# Replacements in a minibinder against a helical face of PatD

The surface covered by the binder was a mostly helical face of PatD, the heterocyst frequency control protein of Cyanophyceae. It held a patch of nonpolar side chains bordered by arginines and glutamines, with a short loop at one edge. Nothing was measured in a lab: every structure and every effect was computed.

Target sequence: MILMVSLPYPSRYQTLKEQLQAVERLAIASQPDVAQVQAAFLQAQQWFQQAILDDTEAAIPEAIAGEVQAYGVELNKQLRLLGIDVMFLQSSRQAQTRMQRQAQIRDRLQLLQTYCDRVLALDSDPAADSEPPSA

Starting binder, 64 residues: PSDEELEDELRELFMELMAKLESGKKNKKKARKIARKIKRIIKRLGDPDLERQFDELVKEIFGD

Predicted structure:
């Protein structure tokens, strides 16, 4: 059996966004199960590695490929930093400190989801890639 | 050394730090030494949120 189907690149970023939302839901719970947060984070990181960084078969239109790659670089950096945030959450012993770390995790997850949304917006508005970015 | 290499070293050191803390008070000097190494790596990564979070963790662990 040969699987000939590969996901289009927008579906890959939509899947990542959904996995990040699952991490967020678990991480911001009032009593988070840190093992479940770590497992959900690892699944999202593995998907990103396999489906976005490693898979060269996704057809990304040449007109937006540079922008998609730039968002991929930022996503990779923020995902690795998120992994460290989750590790610090496990070490929190006081409820107030835990809530502060949960807020930081939520902020980083929102940033990651924003990057996913930016990539998805490139698919629905290809004219946006013809405008020069402002400083 | 790439940011990825620094992050891997930080993860290894953090696991060692937690192991020293779980093994009791005899390892407090070693734990502080590991914490200083982690702080240096975080400074090289240049992420202010990570640095603040780690500083708070150190205060929580060692009682300031």
């Amino acid at each position: 059996m040969i699987l000939m189907v590969s996901l289009p690149y927008p579906s890959r970023y939509q899947t990542l966004k959904e996995q990040l939302q699952a991490v967020e839901r678990l991480a911001i719970a009032s009593q988070p199960d840190v093992a479940q947060v770590q497992a959900a984070f690892l699944q999202a990181q593995q998907w990103f590695q396999q489906a976005i960084l490693d898979d060269t078969e996704a057809a990304i239109p040449e007109a937006i490929a540079g922008e998609v790659q730039a968002y991929g670089v930022e996503l990779n950096k923020q995902l690795r930093l998120l992994g460290i945030d989750v590790m610090f959450l496990q070490s929190s012993r006081q409820a107030q400190t835990r809530m502060q770390r949960q807020a930081q995790i939520r902020d980083r997850l929102q940033l990651l989801q924003t990057y996913c949304d930016r990539v998805l917006a490139l698919d629905s508005d290809p004219a946006a890639d013809s405008e020069p970015p402002s400083a | 050394p790439s940011d990825e290499e620094l992050e891997d070293e930080l993860r290894e050191l953090f696991m060692e730090l937690m192991a020293k803390l779980e093994s009791g008070k005899k390892n407090k000097k070693k734990a502080r030494k590991i914490a200083r190494k982690i702080k240096r790596i975080i400074k090289r990564l240049g992420d202010p949120d990570l640095e603040r979070q780690f500083d708070e963790l150190v205060k929580e662990i060692f009682g300031d």

In the starting model, binder helix 1 laid E4, E7, L10, R11 and F14 along the target from R80 to S91. Binder helix 3 gathered L50, Q53, F54 and L57 around target F88, and its E60 reached the target loop. Each trial was made on the best design so far, called the parent, and compared with it.

## Trial 1: E7A/E60A

The E7A/E60A replacements were predicted to compromise affinity severely. In the parent, binder E7 had formed a salt bridge with target R80 and rested against I84. Binder E60 had paired with target R101 and hydrogen-bonded to the backbone of R93 and Q94. Alanine could make none of these polar interactions, and the variant could not be placed reliably on the target. The cost could not be divided between the two replacements.

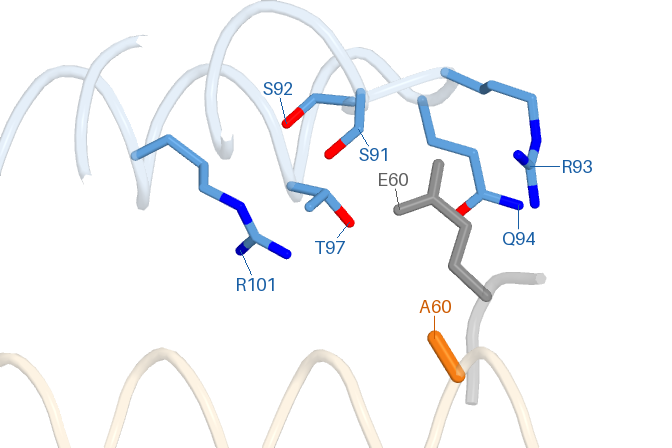
Binder E60A near target R93, Q94 and R101, with the old side chain gray, the new one orange and target residues blue. These views use one predicted model apiece and draw its polar contacts as dashes; the text counts only contacts that most of the models share.

## Trial 2: L50V/L57Y

The prediction marked L50V/L57Y as probably a far worse binder. On helix 3, L50 had touched target I84 and F88, while L57 had touched target F88, S91 and R101. No dependable arrangement of the complex emerged for the variant. A shorter, branched valine may have left a gap, or the larger tyrosine may have crowded the surface.

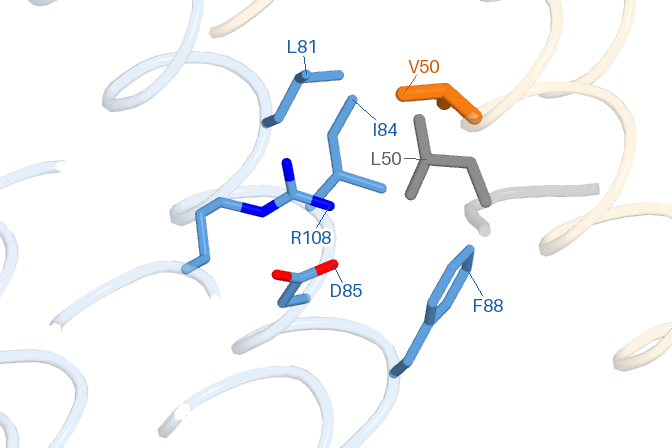
Binder L50V with target L81, I84, D85, F88 and R108.

## Trial 3: R11A

With R11A in place, predicted binding fell steeply. Binder R11, on helix 1, had lain against target M87, a contact that suited the long hydrocarbon stem of arginine. With alanine there, the binder's position became uncertain. The starting interface may have had little packing to spare, and the starting design remained the parent.

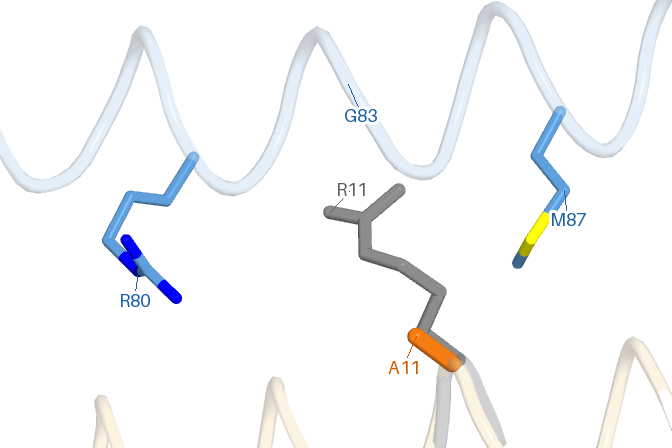
Binder R11A near target R80, G83 and M87, with the variant laid onto the earlier design's pose.

## Trial 4: E7L

The E7L replacement boosted predicted affinity for the target. This helix 1 position gave up its salt bridge with target R80 and its contact with I84, and the leucine settled against R80 and L81. A nonpolar side chain of this shape plausibly suited L81 and the stem of R80.

Elsewhere, binder D3 gained a salt bridge with target K77, binder E4 a hydrogen bond to target N76, and binder M15 a contact with target M87. Binder F14, D47 and L50 lost their links to target S91, R108 and I84, respectively. E7L was carried forward.

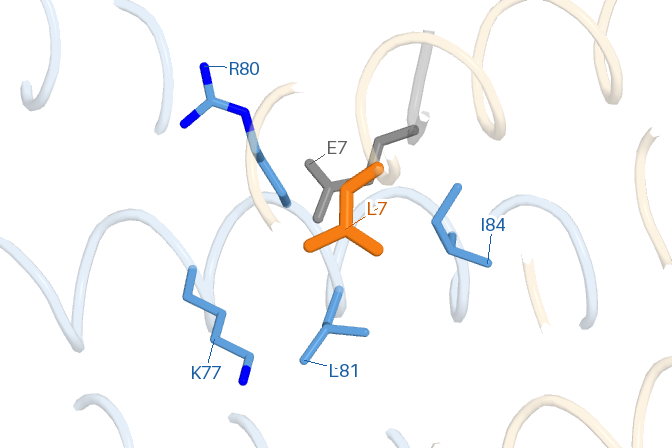
Binder E7L with target K77, R80, L81 and I84.

## Trial 5: F14W

F14W was computed to be a probable step down in binding. Binder F14, on helix 1, had sat against target M87 and F88. Tryptophan kept both and reached target S91, and binder L57 gained a contact with target R101. However, binder R11 and M15 both came away from target M87, suggesting that the larger ring was accommodated at its neighbours' expense.

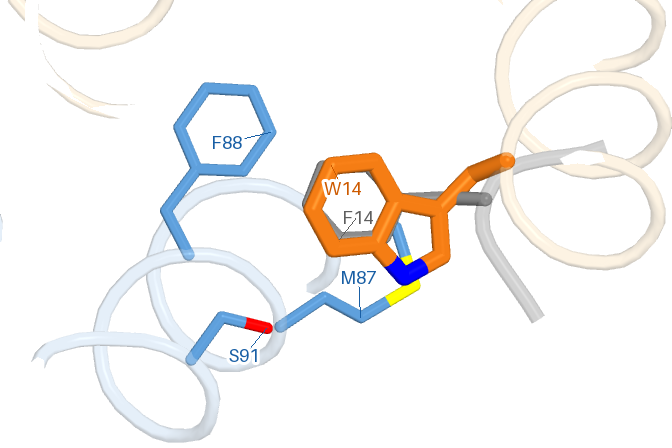
Binder F14W with target M87, F88 and S91.

## Trial 6: D47A/K59R

With D47A/K59R in place, modelled binding dropped sharply. Binder D47, in a loop, had only grazed target L81, and binder K59, on helix 3, had made no consistent contact. Neither new side chain engaged the target steadily. The contacts did not explain so large a loss.

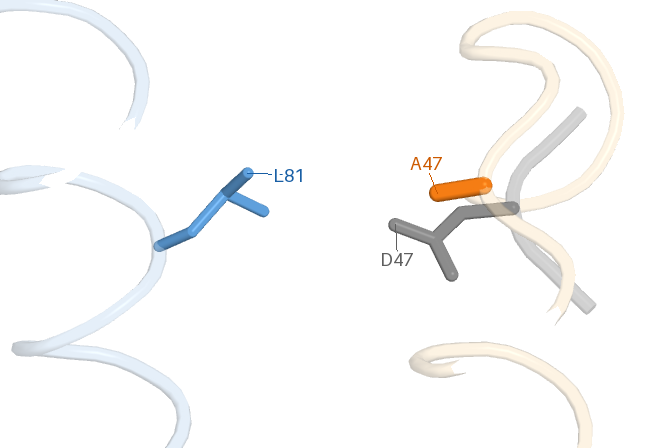
Binder D47A beside target L81.

## Trial 7: D3E

The D3E replacement was predicted to leave affinity about unchanged. At the start of helix 1, glutamate preserved the salt bridge with target K77, and its longer chain added packing there. Binder E4 lost its hydrogen bond to target N76. Either acid seemed able to serve the lysine, and the parent kept D3.

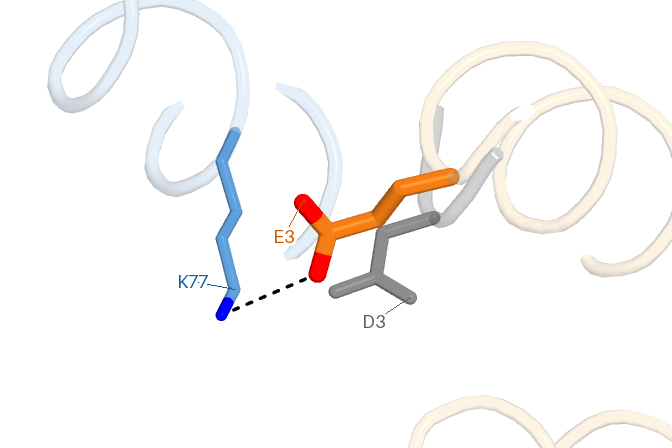
Binder D3E beside target K77.

## Trial 8: R11A on the E7L parent

This time, R11A was computed to be probably a neutral change. The arginine had again rested on target M87, while alanine only brushed I84 and M87. The same replacement had been very costly in trial 3, and the two parents differed only by E7L. Leucine at position 7 had apparently made the interface less dependent on R11. The arginine nevertheless stayed, since removing it brought no clear gain.

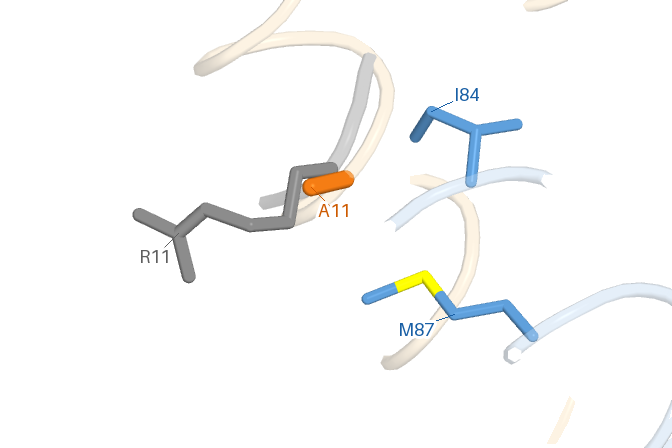
Binder R11A with target I84 and M87.

## Trial 9: L7V

With L7V in place, predicted binding fell far below the parent's. Valine still touched target R80 and L81, and the only contact lost was the hydrogen bond from binder E4 to target N76. That hardly explained the drop, since the same bond had vanished without penalty in trial 7. Valine, shorter and less favourable in a helix, may have filled the site less well or weakened helix 1.

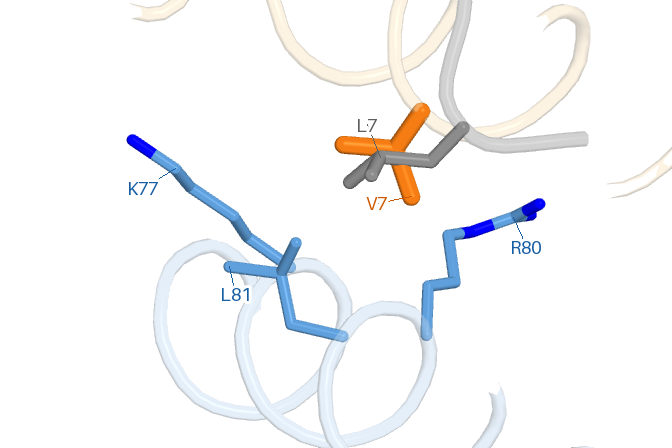
Binder L7V with target K77, R80 and L81.

## Trial 10: M18I

The M18I replacement raised computed affinity for the target. Farther along helix 1, methionine had touched target S91, whereas isoleucine lay against target M87 and Q90. Its compact, less flexible side chain may have found a better nonpolar partner in M87 than the small, polar serine had offered. The parent became E7L/M18I.

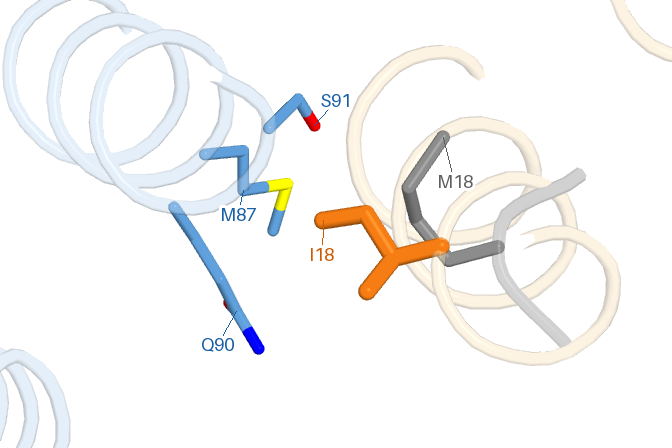
Binder M18I with target M87, Q90 and S91.

## Trial 11: L10M/E60D

The prediction classed L10M/E60D as probably neutral. On helix 1, methionine kept the leucine's contact with target I84 and extended to F88. On helix 3, the shorter aspartate preserved the hydrogen bonds to target T97 and to the backbone of R93 and Q94. Binder Q53 gained hydrogen bonds to target R101 and Q104, while binder F14 left target I84. The added contacts brought no clear advantage, and the pair was not adopted.

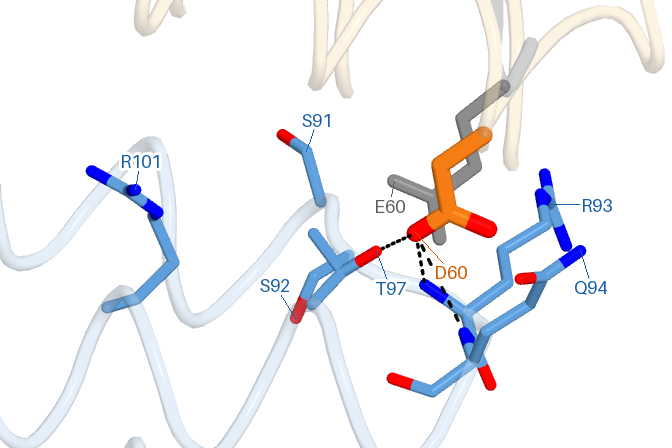
Binder E60D with target S92, R93, Q94, T97 and R101.

## Trial 12: L50Y/E60D

With L50Y/E60D in place, predicted binding rose. Binder L50, on helix 3, had touched only target F88. Tyrosine spread across target L81, I84 and F88 and hydrogen-bonded to D85 and the backbone of L81, matching its ring to the nonpolar patch and its hydroxyl to the polar groups beside it. Binder D60 only skimmed target R93 and Q94, without the hydrogen bonds that E60 had made.

Binder R11 gained a hydrogen bond to target Q38 and packing against I84, and binder Q53 met target R101. Binder D3, F14 and I18 lost their links to target K77, I84 and M87, respectively. The contacts made tyrosine a plausible source of the gain, but it was never tested alone. Both replacements were carried forward.

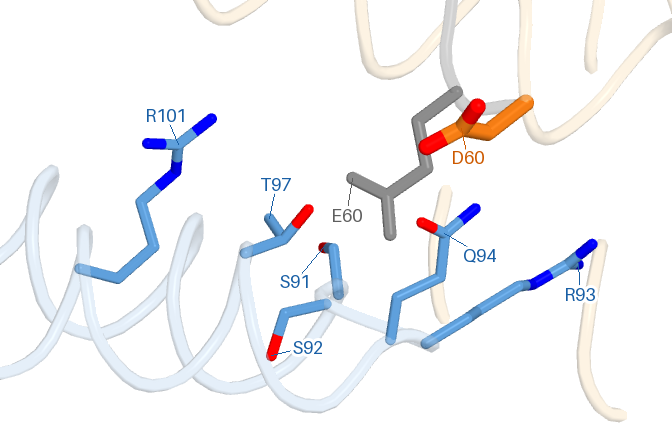
Binder E60D near target S91, R93, Q94 and T97.

## Trial 13: I61Y

The I61Y replacement had little effect on predicted affinity. Near the end of helix 3, isoleucine had been in only marginal contact with target R93. Tyrosine leaned on target S91 and R93 and hydrogen-bonded to the S91 backbone, while binder F14 regained target I84. Extra contact at this edge seemed to be worth little, and the parent kept I61.

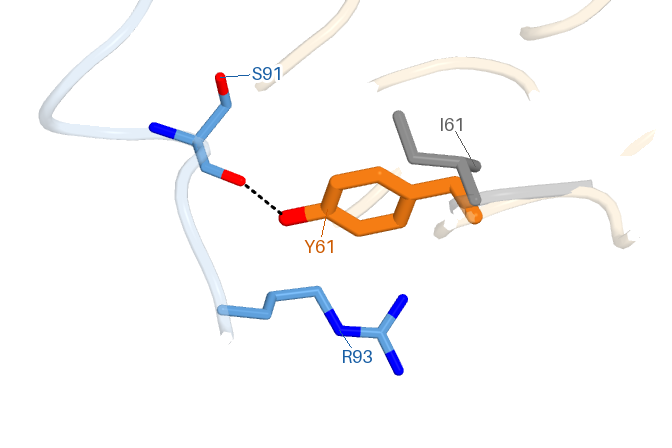
Binder I61Y with target S91 and R93.

## Trial 14: F14L/Y50L

F14L/Y50L was modelled as probably a much weaker binder. Leucine at position 14 still met target M87 and F88, though with a smaller side chain. Leucine at position 50 retained only target F88, losing the tyrosine's hydrogen bonds and wider packing. Binder R11 also left target Q38 and I84, and binder I18 left target Q90. Polar links gained by binder D3 and Q53 did not compensate. The result fitted a role for either aromatic ring without separating them.

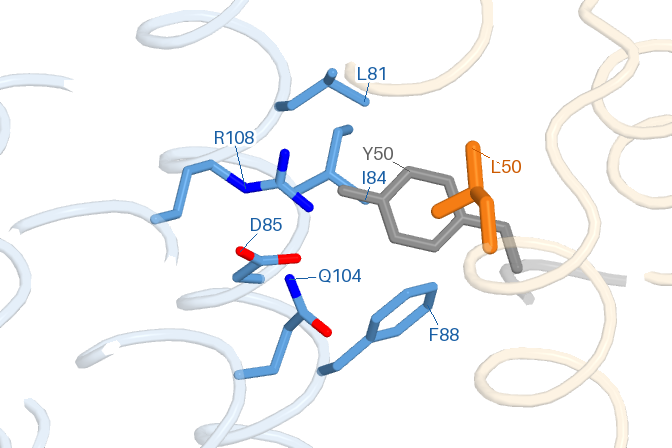
Binder Y50L with target L81, I84, D85 and F88.

## Trial 15: L7M

With L7M in place, computed binding fell heavily. Methionine stayed against target R80 but exchanged L81 for I84. Target R80 lost its packing with binder E4 and its salt bridge with binder D8, and binder R11 lost its bond to target Q38. Gains elsewhere, including a hydrogen bond from binder Y50 to target R108, did not offset this. Together with L7V, the trial suggested that position 7 needed leucine's shape as well as its nonpolar character.

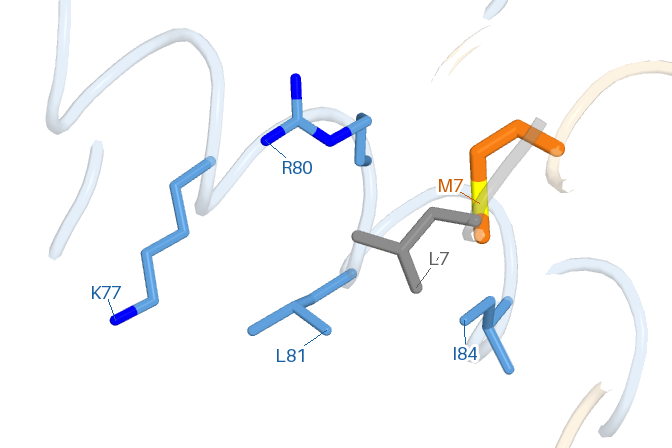
Binder L7M with target K77, R80, L81 and I84.

## Trial 16: M15Q/D49N

The M15Q/D49N replacements were predicted to spare affinity for the target. On helix 1, glutamine rested on target M87 as methionine had. On helix 3, asparagine lightly touched target Q104, where aspartate had lacked a steady partner. Binder F14 gained target I84, while binder R11 lost target Q38 and I84, so those arginine contacts appeared dispensable. The parent was unchanged.

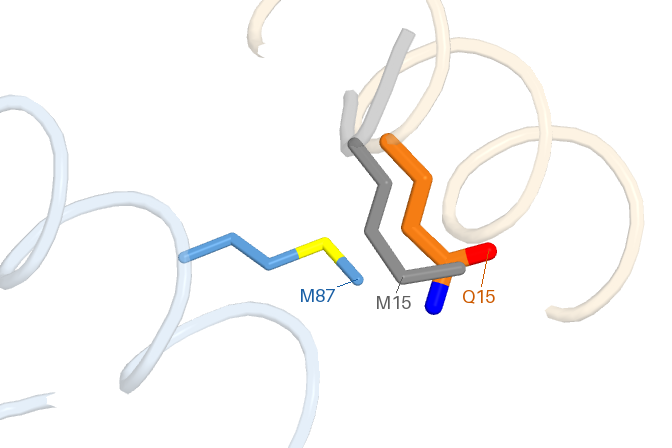
Binder M15Q beside target M87.

## Trial 17: E4D/D8R

The prediction flagged E4D/D8R as probably a far poorer binder. Both helix 1 acids had lain against target R80, with D8 forming a salt bridge. In the variant, D4 took over the bridge and R8 found no lasting contact. Neighbouring contacts shifted too: binder L7 moved from target L81 to I84, and binder R11 left target Q38 and I84. Repulsion between the new arginine and target R80 was a reasonable explanation, although the shortening at position 4 could also have contributed.

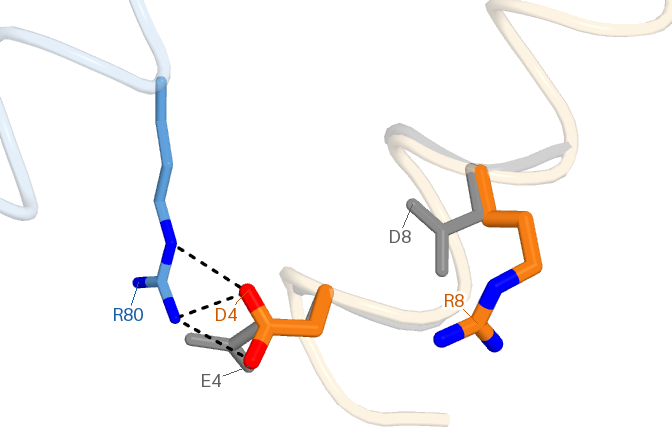
Binder E4D/D8R near target R80, with the old binder laid onto the new pose.

## Trial 18: E22Q

With E22Q in place, predicted binding stayed level. Late in helix 1, both the acid and the amide only grazed target Q90, so the charge seemed to matter little. Binder F14 gained target I84, and binder R11 lost its hydrogen bond to target Q38. The parent kept E22.

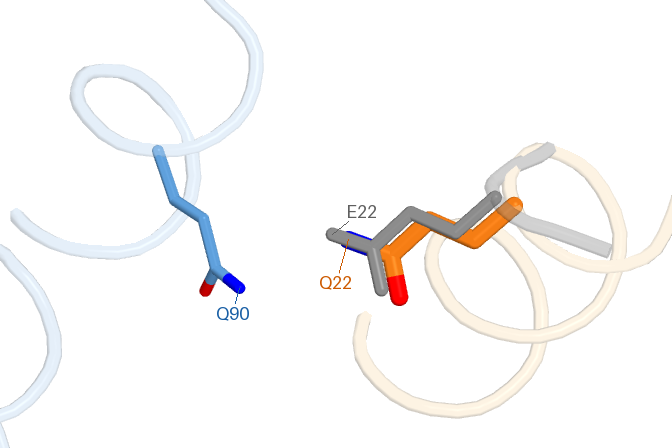
Binder E22Q beside target Q90.

## Trial 19: S2T

The S2T replacement left modelled affinity about where it had been. Neither serine nor threonine, in the loop at the binder's N terminus, held a steady contact with the target. The result fitted a conservative change outside the interface, and S2 was retained.

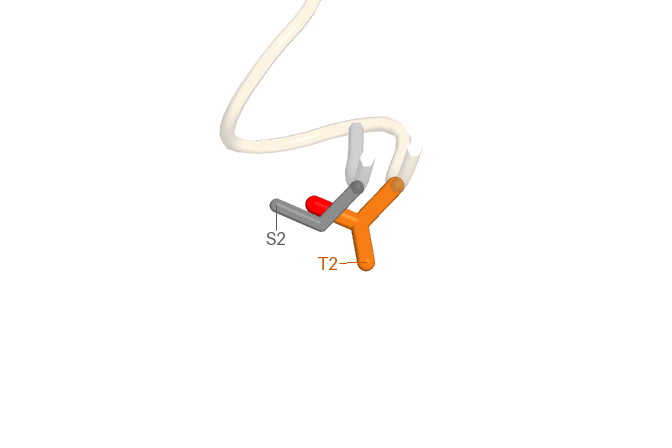
Binder S2T, with no target residue close enough to be drawn.

## The final design: E7L/M18I/L50Y/E60D

The best design overall was the parent established in trial 12. It was predicted to bind far better than the starting design, and its interface was modelled with confidence.

Final sequence: PSDEELLDELRELFMELIAKLESGKKNKKKARKIARKIKRIIKRLGDPDYERQFDELVKDIFGD

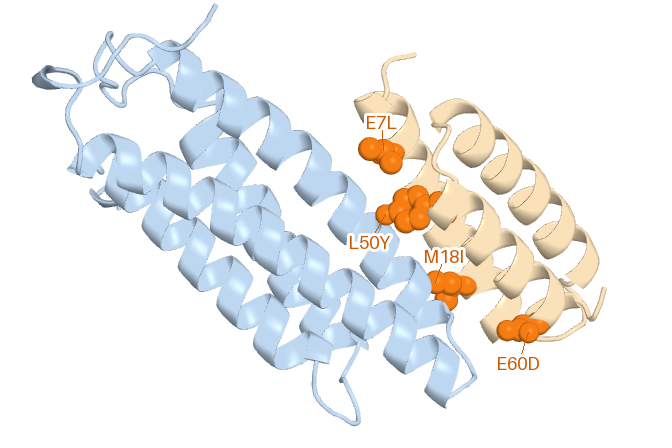
The whole final complex, with the target pale blue, the binder pale orange and the side chains that differ from the start shown as orange spheres.

## What the predictions favoured against PatD

The predictions favoured close nonpolar coverage of target L81, I84, M87 and F88. On binder helix 1, leucine at position 7, against target R80 and L81, outperformed glutamate and far outperformed valine and methionine. Binder L10 covered target I84. Phenylalanine at position 14 suited target M87 and F88 better than tryptophan did, and isoleucine was preferred to methionine at position 18, beside target Q90.

On helix 3, the favoured design surrounded target F88 with Y50, Q53 and F54, and placed L57 against target S91. Its Y50 combined aromatic packing with hydrogen bonds to target D85 and the L81 backbone, although that residue's own contribution was never isolated. At the border, binder acids D8 and E56 paired with target R80 and R101, respectively.

The predictions argued against reshaping L7 or enlarging F14. They also strongly disfavoured E7A/E60A, L50V/L57Y, D47A/K59R, F14L/Y50L and E4D/D8R, each judged only as a pair. Binder positions 2, 3, 15, 22, 49 and 61 tolerated the replacements tried, and R11 became expendable once L7 was present. Added contacts often left predicted binding unchanged, and the clearest gains from single replacements came with well-shaped aliphatic side chains at positions 7 and 18.